# Tuning an antibody Fv against a fish chemokine-like protein

Our target was a chemokine interleukin-8-like domain-containing protein from Lates calcarifer: MFSVCLRGFSPAHGPNEMSPASCCFKFFPKRIPKPHIISIIKTHKRCSEKAFVVGTPYGPLCVRQALDWAKKAFNEQSSENQ

Our starting binder was this antibody Fv: VH: QVQLVQSGGGLVQPGGSLRVSCAASGFTLNDYAMDWVRQAPGKGFEWVGRSLSKSSNFTTEYAASVRGRFTISRHTSEDLLYLELNTVKTEDTAVYFCARRQRGGYSGTGPSPGLGIWGQGTMVTVSS VL: DIQMTQSPSSVSASVGDRVIITCRASQGDDILVAWYQQKPGRAPRLLIYDDSTLASGVPSRFSGRGSGTEFTLTINSLQPEDFATYYCQQGLFGPLTFGGGTKVEIK

A model of the two together, with the target as the first chain:
């Protein structure tokens, strides 16, 4: 399925990068407890589905951007880094 | 063919030490979180600890019952995982399994509760 | 730590029977469960992960289900090779905890 991320995220990397962290196609159905969230990064806007990639000590998890808990965690993490 | 082959173990006196080894074949061990789980004779399972993957700097975690006495380590270039048991007690008598964490279906490479690949087990007997 | 209470501890059954094994978690609504089969002297075999996903090579007569803190493994038509001990396990993050096991024996 090439239609969702034909050109990957170019500015920080080469064009057409297809890394697993670029787009999400399956979404984790449970809440991720805050202590296990290392990072929350938006996927590229060219991906067909808006997602967060949530870094955990055990590997990445894809969650939908629409989830209230995920949006809250993303915004809080950004504020703490400032 | 993906497998985990264990070695080491045997008889040890209380207060002694030994090492159990776990060799991966058919996959790159550094890419996976690895767990140690033990089963006392005729009993169920108890989690011992884990070594996270290279992406998490091989960080280790331990069950409270063994923390400070057991050490999990890797030989990163040889696809070997170790469990060093120190200051052993009779309650440490068990078959020790290494296991590879199942990758979850929600990111292709993310975590799952399951352990998909198991070593054959190594008996450790702590007796005077 | 989350405790997993598994029942029954044993069941006598005949080939063709439907067997249901239950685990209950002591707390939490963010739990995913795995199920294992173990035969004497052998390492466990993963049957089910993420509550209901069949592991590779596992026959479809095995199924799993989770709701809240209650999780079940169902064997829909017991076969001779299914006489074994079964365990549930939770622990996506942090320590793994296992149920006490259910021995499925031939009647």
């Amino acid at each position: 399925m090439f239609s969702v991320c034909l050109r990957g995220f170019s500015p920080a990397h080469g064009p057409n990068e297809m890394s697993p962290a670029s787009c999400c196609f399956k979404f984790f159905p449970k809440r991720i407890p805050k202590p296990h969230i290392i990072s929350i990064i938006k996927t590229h806007k060219r991906c067909s589905e808006k997602a967060f990639v949530v870094g955990t000590p055990y590997g990445p998890l894809c969650v939908r951007q629409a989830l209230d808990w995920a949006k809250k965690a993303f915004n809080e993490q950004s504020s703490e880094n400032q | 063919q993906v497998q985990l082959v264990q070695s080491g173990g045997g008889l040890v006196q209380p207060g002694g030490s030994l090492r159990v080894s776990c060799a991966a074949s058919g996959f790159t061990l550094n890419d996976y979180a690895m767990d140690w789980v033990r089963q006392a004779p005729g009993k169920g399972f108890e989690w011992v600890g884990r070594s996270l993957s290279k992406s998490s700097n091989f960080t280790t975690e331990y069950a409270a019952s063994v923390r400070g006495r057991f050490t999990i380590s890797r030989h990163t270039s040889e696809d070997l995982l170790y469990l060093e048991l120190n200051t052993v007690k009779t309650e440490d008598t068990a078959v020790y399994f290494c296991a590879r964490r199942q990758r979850g279906g929600y990111s292709g490479t993310g975590p799952s509760p399951g352990l998909g690949i198991w070593g054959q087990g190594t008996m450790v007997t702590v007796s005077s | 730590d989350i405790q997993m209470t598994q029942s029954p501890s044993s069941v006598s059954a005949s080939v063709g029977d439907r067997v249901i094994i239950t685990c209950r978690a002591s707390q939490g609504d963010d739990i995913l469960v795995a199920w294992y089969q173990q035969k004497p002297g052998r390492a466990p075999r993963l049957l089910i992960y993420d509550d209901s996903t069949l592991a590779s090579g596992v026959p479809s007569r095995f199924s799993g289900r989770g709701s809240g803190t209650e999780f079940t493994l169902t064997i829909n038509s017991l076969q001779p090779e299914d006489f074994a001990t079964y365990y549930c396990q939770q622990g996506l993050f942090g320590p793994l905890t296992f149920g006490g096991g259910t021995k499925v024996e031939i009647k």

Numbering runs sequentially along each chain. HC and LC mark the antibody's heavy and light chains, and unprefixed residues belong to the target.

The site joined a loop, K26 to P33, with helical H36 and the strands and turn from T56 to C62. HC Y106 lay against F27, F28 and P29, LC F93 reached from I32 to L61, and HC R50, HC L52, HC E61 and HC P111 gathered around Y58. Every structure and binding change here was computed, not measured.

## Trial 1: HC R50S, LC L32F, LC L92F

Following these mutations, predicted binding was reduced. The phenylalanines added contacts with P29 and L61, but the short serine no longer reached Y58, and HC P111 lost G59 and L61. Those losses may have outweighed the extra aromatic surface.

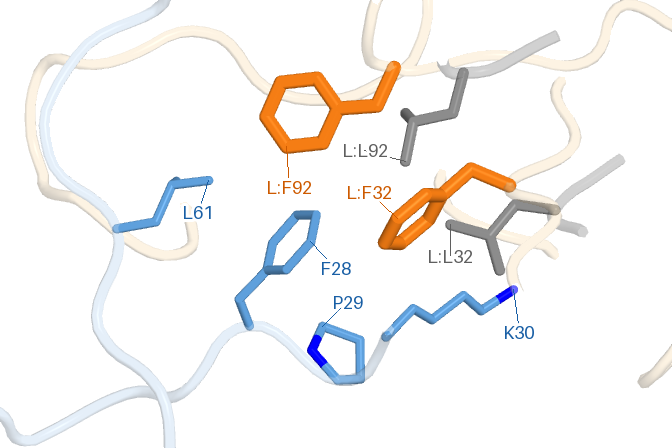
LC L32F and LC L92F beside F28, P29, K30 and L61, with old side chains gray, new ones orange and target residues blue. Dashes in these pictures mark polar contacts in a single prediction; the text goes by what most predictions agree on, which may be fewer bonds.

## Trial 2: HC G108P

Relative to the working design, HC G108P made the modelled interaction stronger. The glycine had no lasting contact, whereas proline rested against F2, S3 and V4 at the target's N-terminus. Its ring may also have stiffened CDR-H3. This became the working design.

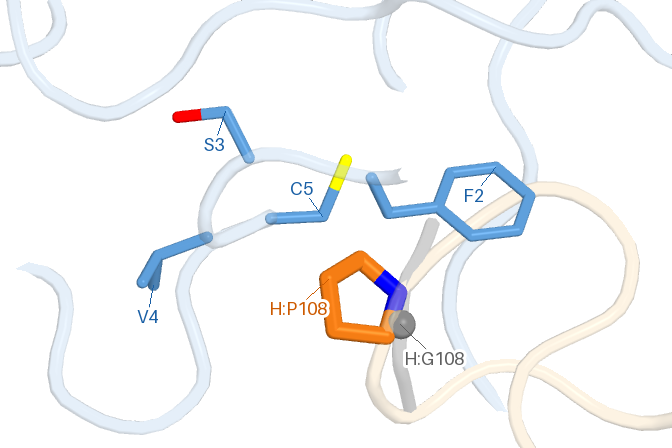
HC G108P near F2, S3, V4 and C5.

## Trial 3: HC Y106N

Per the model, HC Y106N probably impaired recognition. Tyrosine had covered K26 through P29 while its backbone hydrogen-bonded to that of C62. Asparagine merely grazed K26. Notice that the backbone bond went too, suggesting that the ring held this stretch of loop in place.

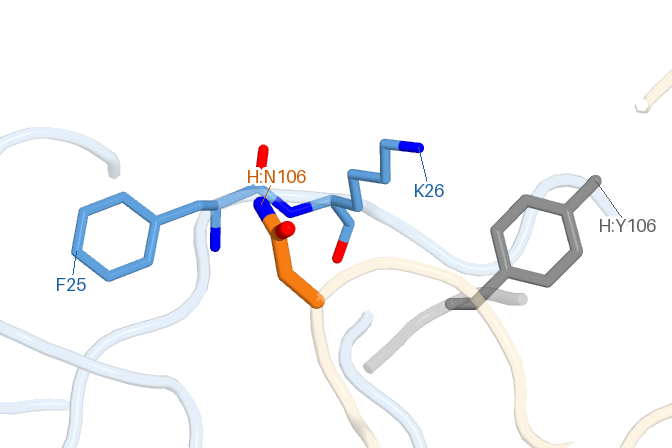
HC Y106N near F25 and K26.

## Trial 4: HC R101K, HC S107I, LC L92Q

With these mutations, the binder was expected to bind less tightly. Isoleucine lost the serine's hydrogen bond to the P60 backbone, the pose moved, and HC Y106 lost its bond to C62. A branched side chain may have fitted poorly there. The LC glutamine still met F28, and neither residue at HC 101 engaged the target.

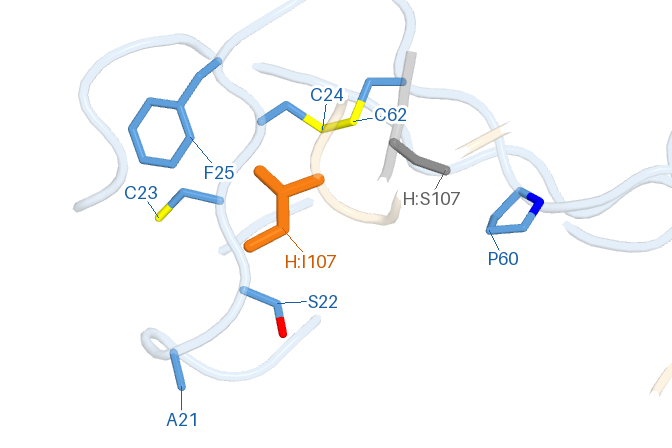
HC S107I near C23, C24, P60 and C62.

## Trial 5: HC P108Y, HC P111H, LC F93L

If tested, this combination was predicted to fall far behind the working design. LC F93 had spanned a largely hydrophobic patch including F28, I32, Y58 and L61, but leucine kept only H36. In the shifted pose, histidine traded proline's packing for a backbone bond to Y58, and the new tyrosine missed the F2 to V4 stretch.

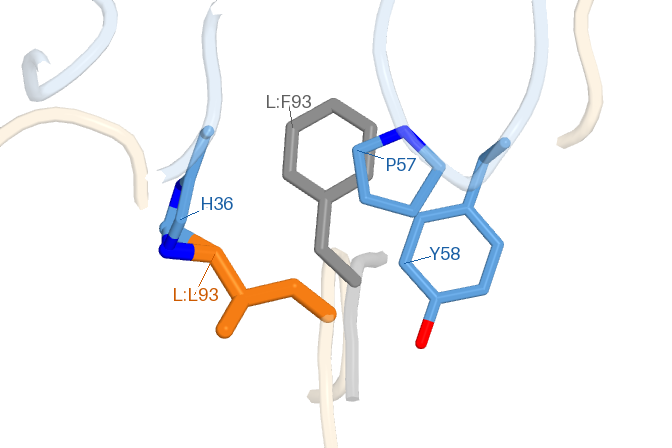
LC F93L near H36, P57 and Y58.

## Trial 6: HC G104N, HC S107F, LC D30L

Following these mutations, predicted binding dropped sharply. Yet phenylalanine lay against P60 and L61, and leucine gained F28, I32, P33 and H36, while asparagine stayed clear of the target. The contacts did not explain so large a drop, although the serine's hydrogen bond was gone and an acid near K30 and R31 had been removed.

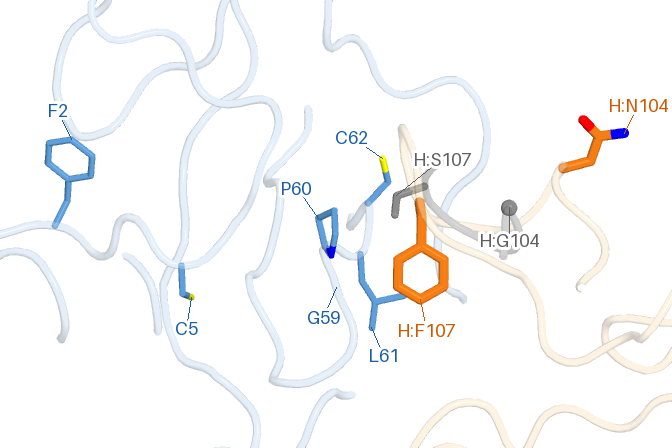
HC S107F and HC G104N, with G59, P60, L61 and C62.

## Trial 7: HC S107G, HC G110S, LC D29E

Relative to the working design, these mutations strengthened the modelled interaction, and all were carried forward. Glycine gave up the bond to P60, so that bond was apparently dispensable. Perhaps this position simply preferred little bulk. The new serine brushed P60 and L61, and the longer acid brushed K30 and R31, but such light contacts singled out no cause.

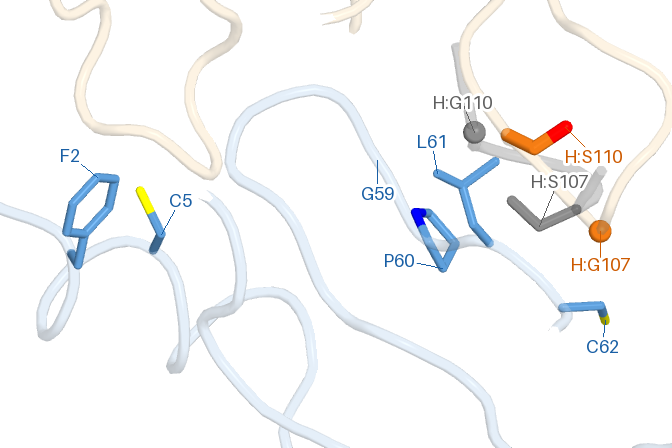
HC S107G and HC G110S near G59, P60, L61 and C62.

## Trial 8: HC Y106N, HC S110A, LC L92N

Per the model, this set probably impaired recognition severely. The HC asparagine met F25 but abandoned the tyrosine's contacts, while the LC asparagine only skimmed F28, where leucine had packed. Alanine changed little. Polar replacements seemed poorly suited to the greasy surface around F28.

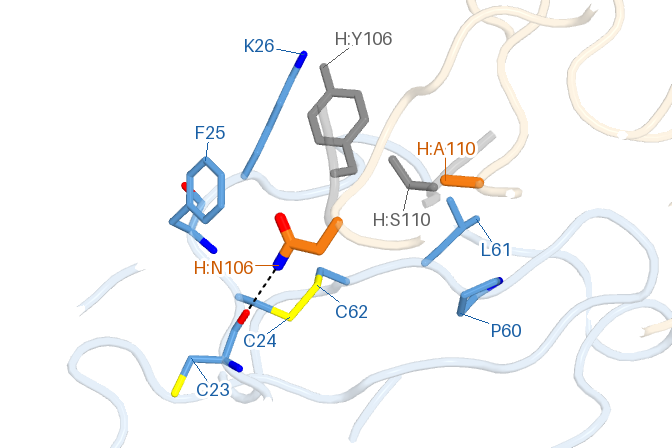
HC Y106N and HC S110A near F25, K26, P60 and L61.

## Trial 9: HC N57K, HC P111G, LC E29K

With these mutations, the binder was expected to bind far less tightly. No reliable pose emerged, so we could only speculate. Glycine removed the ring that had fitted against Y58, G59 and L61, and the LC lysine put positive charge where an acid had approached K30 and R31. HC N57 had made no lasting contact.

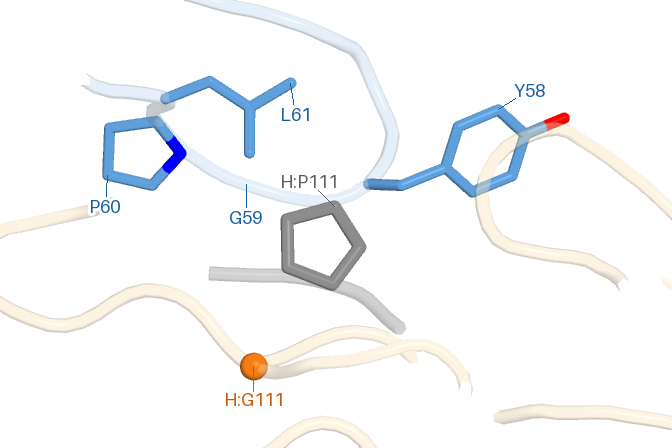
HC P111G with Y58, G59, P60 and L61.

## Trial 10: HC R50V, HC Y106K, LC F93T

In a test, this variant was predicted to trail the working design badly. The model could not place it with confidence. Both central aromatic rings had gone, along with the long arginine that lay against Y58, plausibly leaving too little to anchor the antibody.

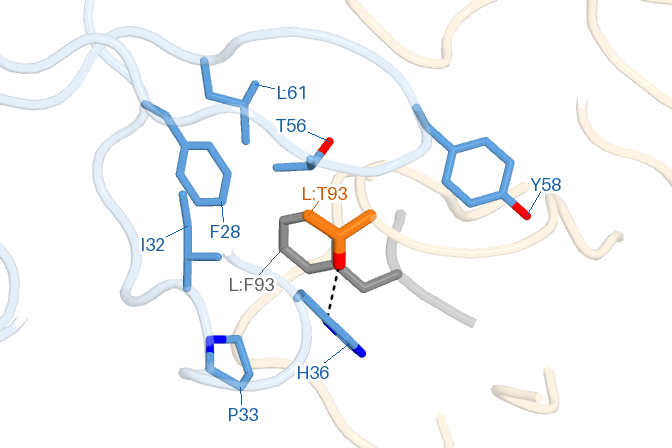
LC F93T with F28, I32, P33, H36, Y58 and L61.

## Trial 11: HC Y106G, HC P108G, HC S110D

Following these mutations, predicted binding was greatly reduced. The pose shifted, the tyrosine's contacts shrank to a glancing one with K26, and aspartate found no partner. HC P108 had by now only been brushing P60, so its replacement may have cost rigidity more than contact.

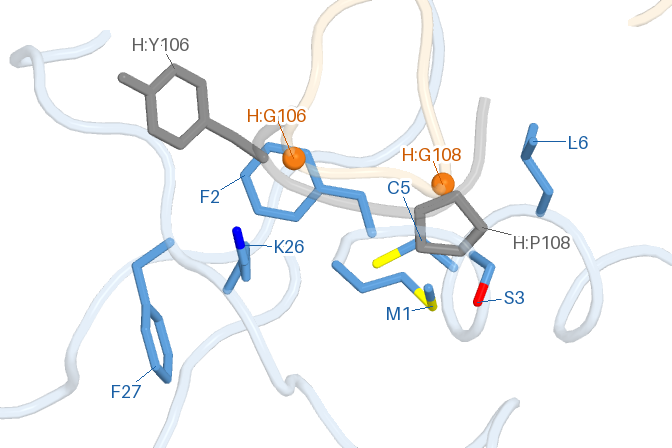
HC Y106G and HC P108G, with F2, S3, K26 and F27.

## Trial 12: HC S56V, LC L32E, LC F93Y

Relative to the working design, these mutations made the modelled interaction much weaker. No dependable pose was found. Valine lacked the hydroxyl available to bond with the P57 backbone, glutamate put charge where leucine had met F28, and tyrosine added a hydroxyl at a hydrophobic patch. Any of these could have contributed.

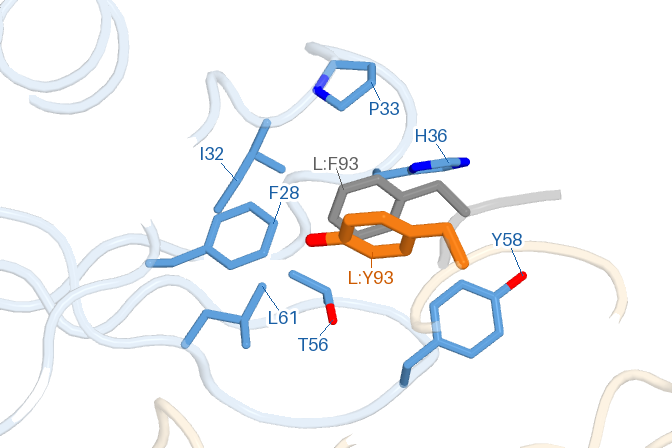
LC F93Y with F28, I32, H36, T56, Y58 and L61.

## Trial 13: HC S55F, HC Y106I, HC P108V

Per the model, this combination probably harmed recognition greatly. None of the new side chains held on to the target, and in the altered pose HC P111 left Y58. Hydrophobicity alone did not seem to replace the flat tyrosine ring.

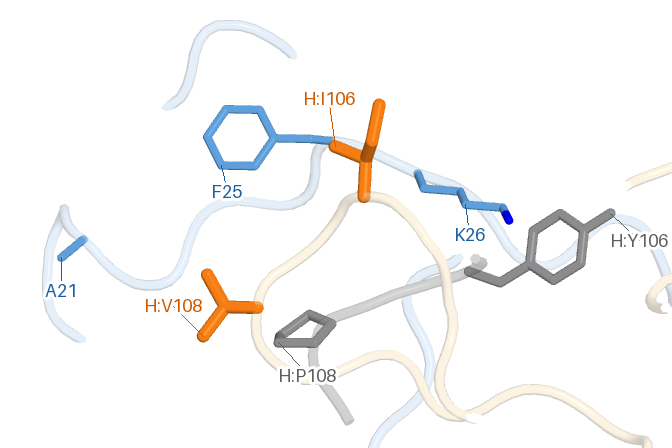
HC Y106I and HC P108V, with A21, F25 and K26.

## Trial 14: HC A33V, HC S55T, LC L96I

With these mutations, the binder was expected to bind more tightly, and this became the working design. Valine in CDR-H1 just reached Y58, which alanine had not. The other positions made no lasting contact before or after. Subtle loop support was possible, but the contacts left the gain largely unexplained.

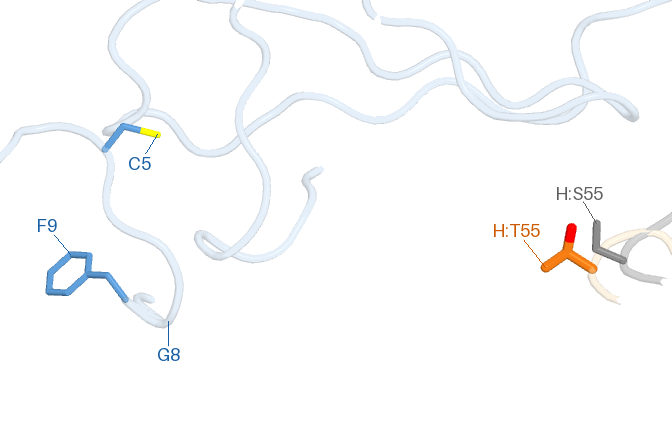
HC S55T with C5, G8 and F9.

## Trial 15: HC Y106Q, HC P108G, HC S110G

If tested, this variant was expected to come out behind the working design. Glutamine only grazed K26, forfeiting the tyrosine's packing and its bond to C62. The glycines changed few contacts but may have loosened the loop.

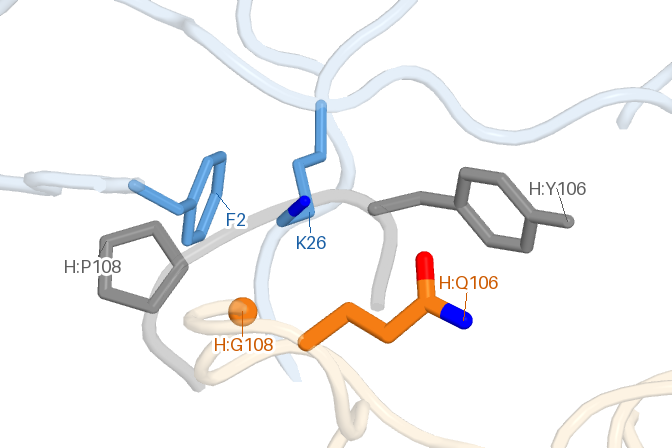
HC Y106Q and HC P108G, with F2 and K26.

## Trial 16: HC G105M, HC Y106H, HC P111I

Following these mutations, predicted binding fell steeply. Histidine, though aromatic, was smaller and more polar than tyrosine and left F27 through P29. Isoleucine kept Y58 but lost G59 and L61, and methionine found no foothold.

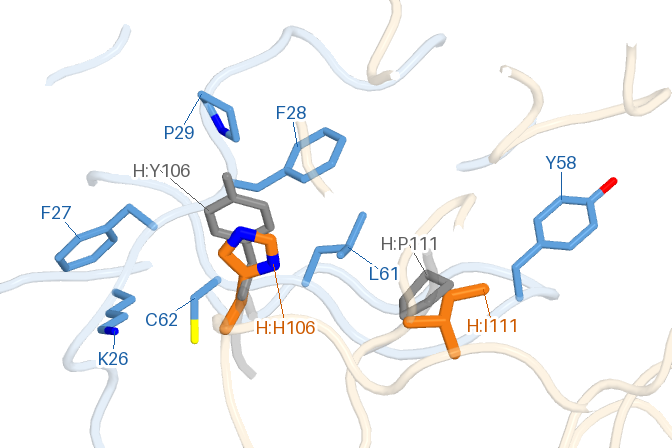
HC Y106H and HC P111I, with K26, F28, Y58 and L61.

## The resulting design

The best design came from trial 14. It carried HC A33V, HC S55T, HC S107G, HC G108P, HC G110S, LC D29E and LC L96I, and was predicted to bind far better than the start, with moderate confidence in its interface.

Its sequence was: VH: QVQLVQSGGGLVQPGGSLRVSCAASGFTLNDYVMDWVRQAPGKGFEWVGRSLSKTSNFTTEYAASVRGRFTISRHTSEDLLYLELNTVKTEDTAVYFCARRQRGGYGPTSPSPGLGIWGQGTMVTVSS VL: DIQMTQSPSSVSASVGDRVIITCRASQGEDILVAWYQQKPGRAPRLLIYDDSTLASGVPSRFSGRGSGTEFTLTINSLQPEDFATYYCQQGLFGPITFGGGTKVEIK

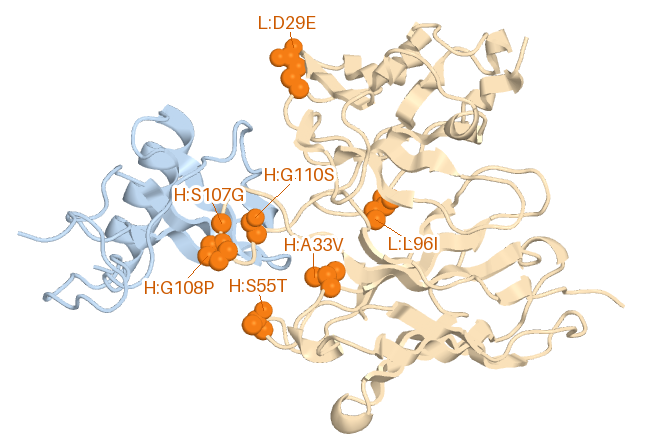
The whole final complex, with the target pale blue, the binder pale orange and side chains that differ from the start as orange spheres.

So what did this target want? The predictions favored tyrosine at HC 106, covering K26 to P29 and pairing with the C62 backbone, and phenylalanine at LC 93, spanning the patch between F28 and L61. They favored compact proline at HC 111, with HC R50, HC L52 and HC E61 also surrounding Y58 and HC S56 bonding to P57. The leucines at LC 32 and LC 92 suited F28, and LC D30 ended in a salt bridge with R31.

Within CDR-H3, the predictions favored a small residue at HC 107 and proline at HC 108. They argued against replacing either aromatic anchor, putting polar groups against F28, or removing the acids near K30 and R31. Only HC G108P and HC Y106N were tested alone, so the other preferences remained inferences from contacts and combined mutations.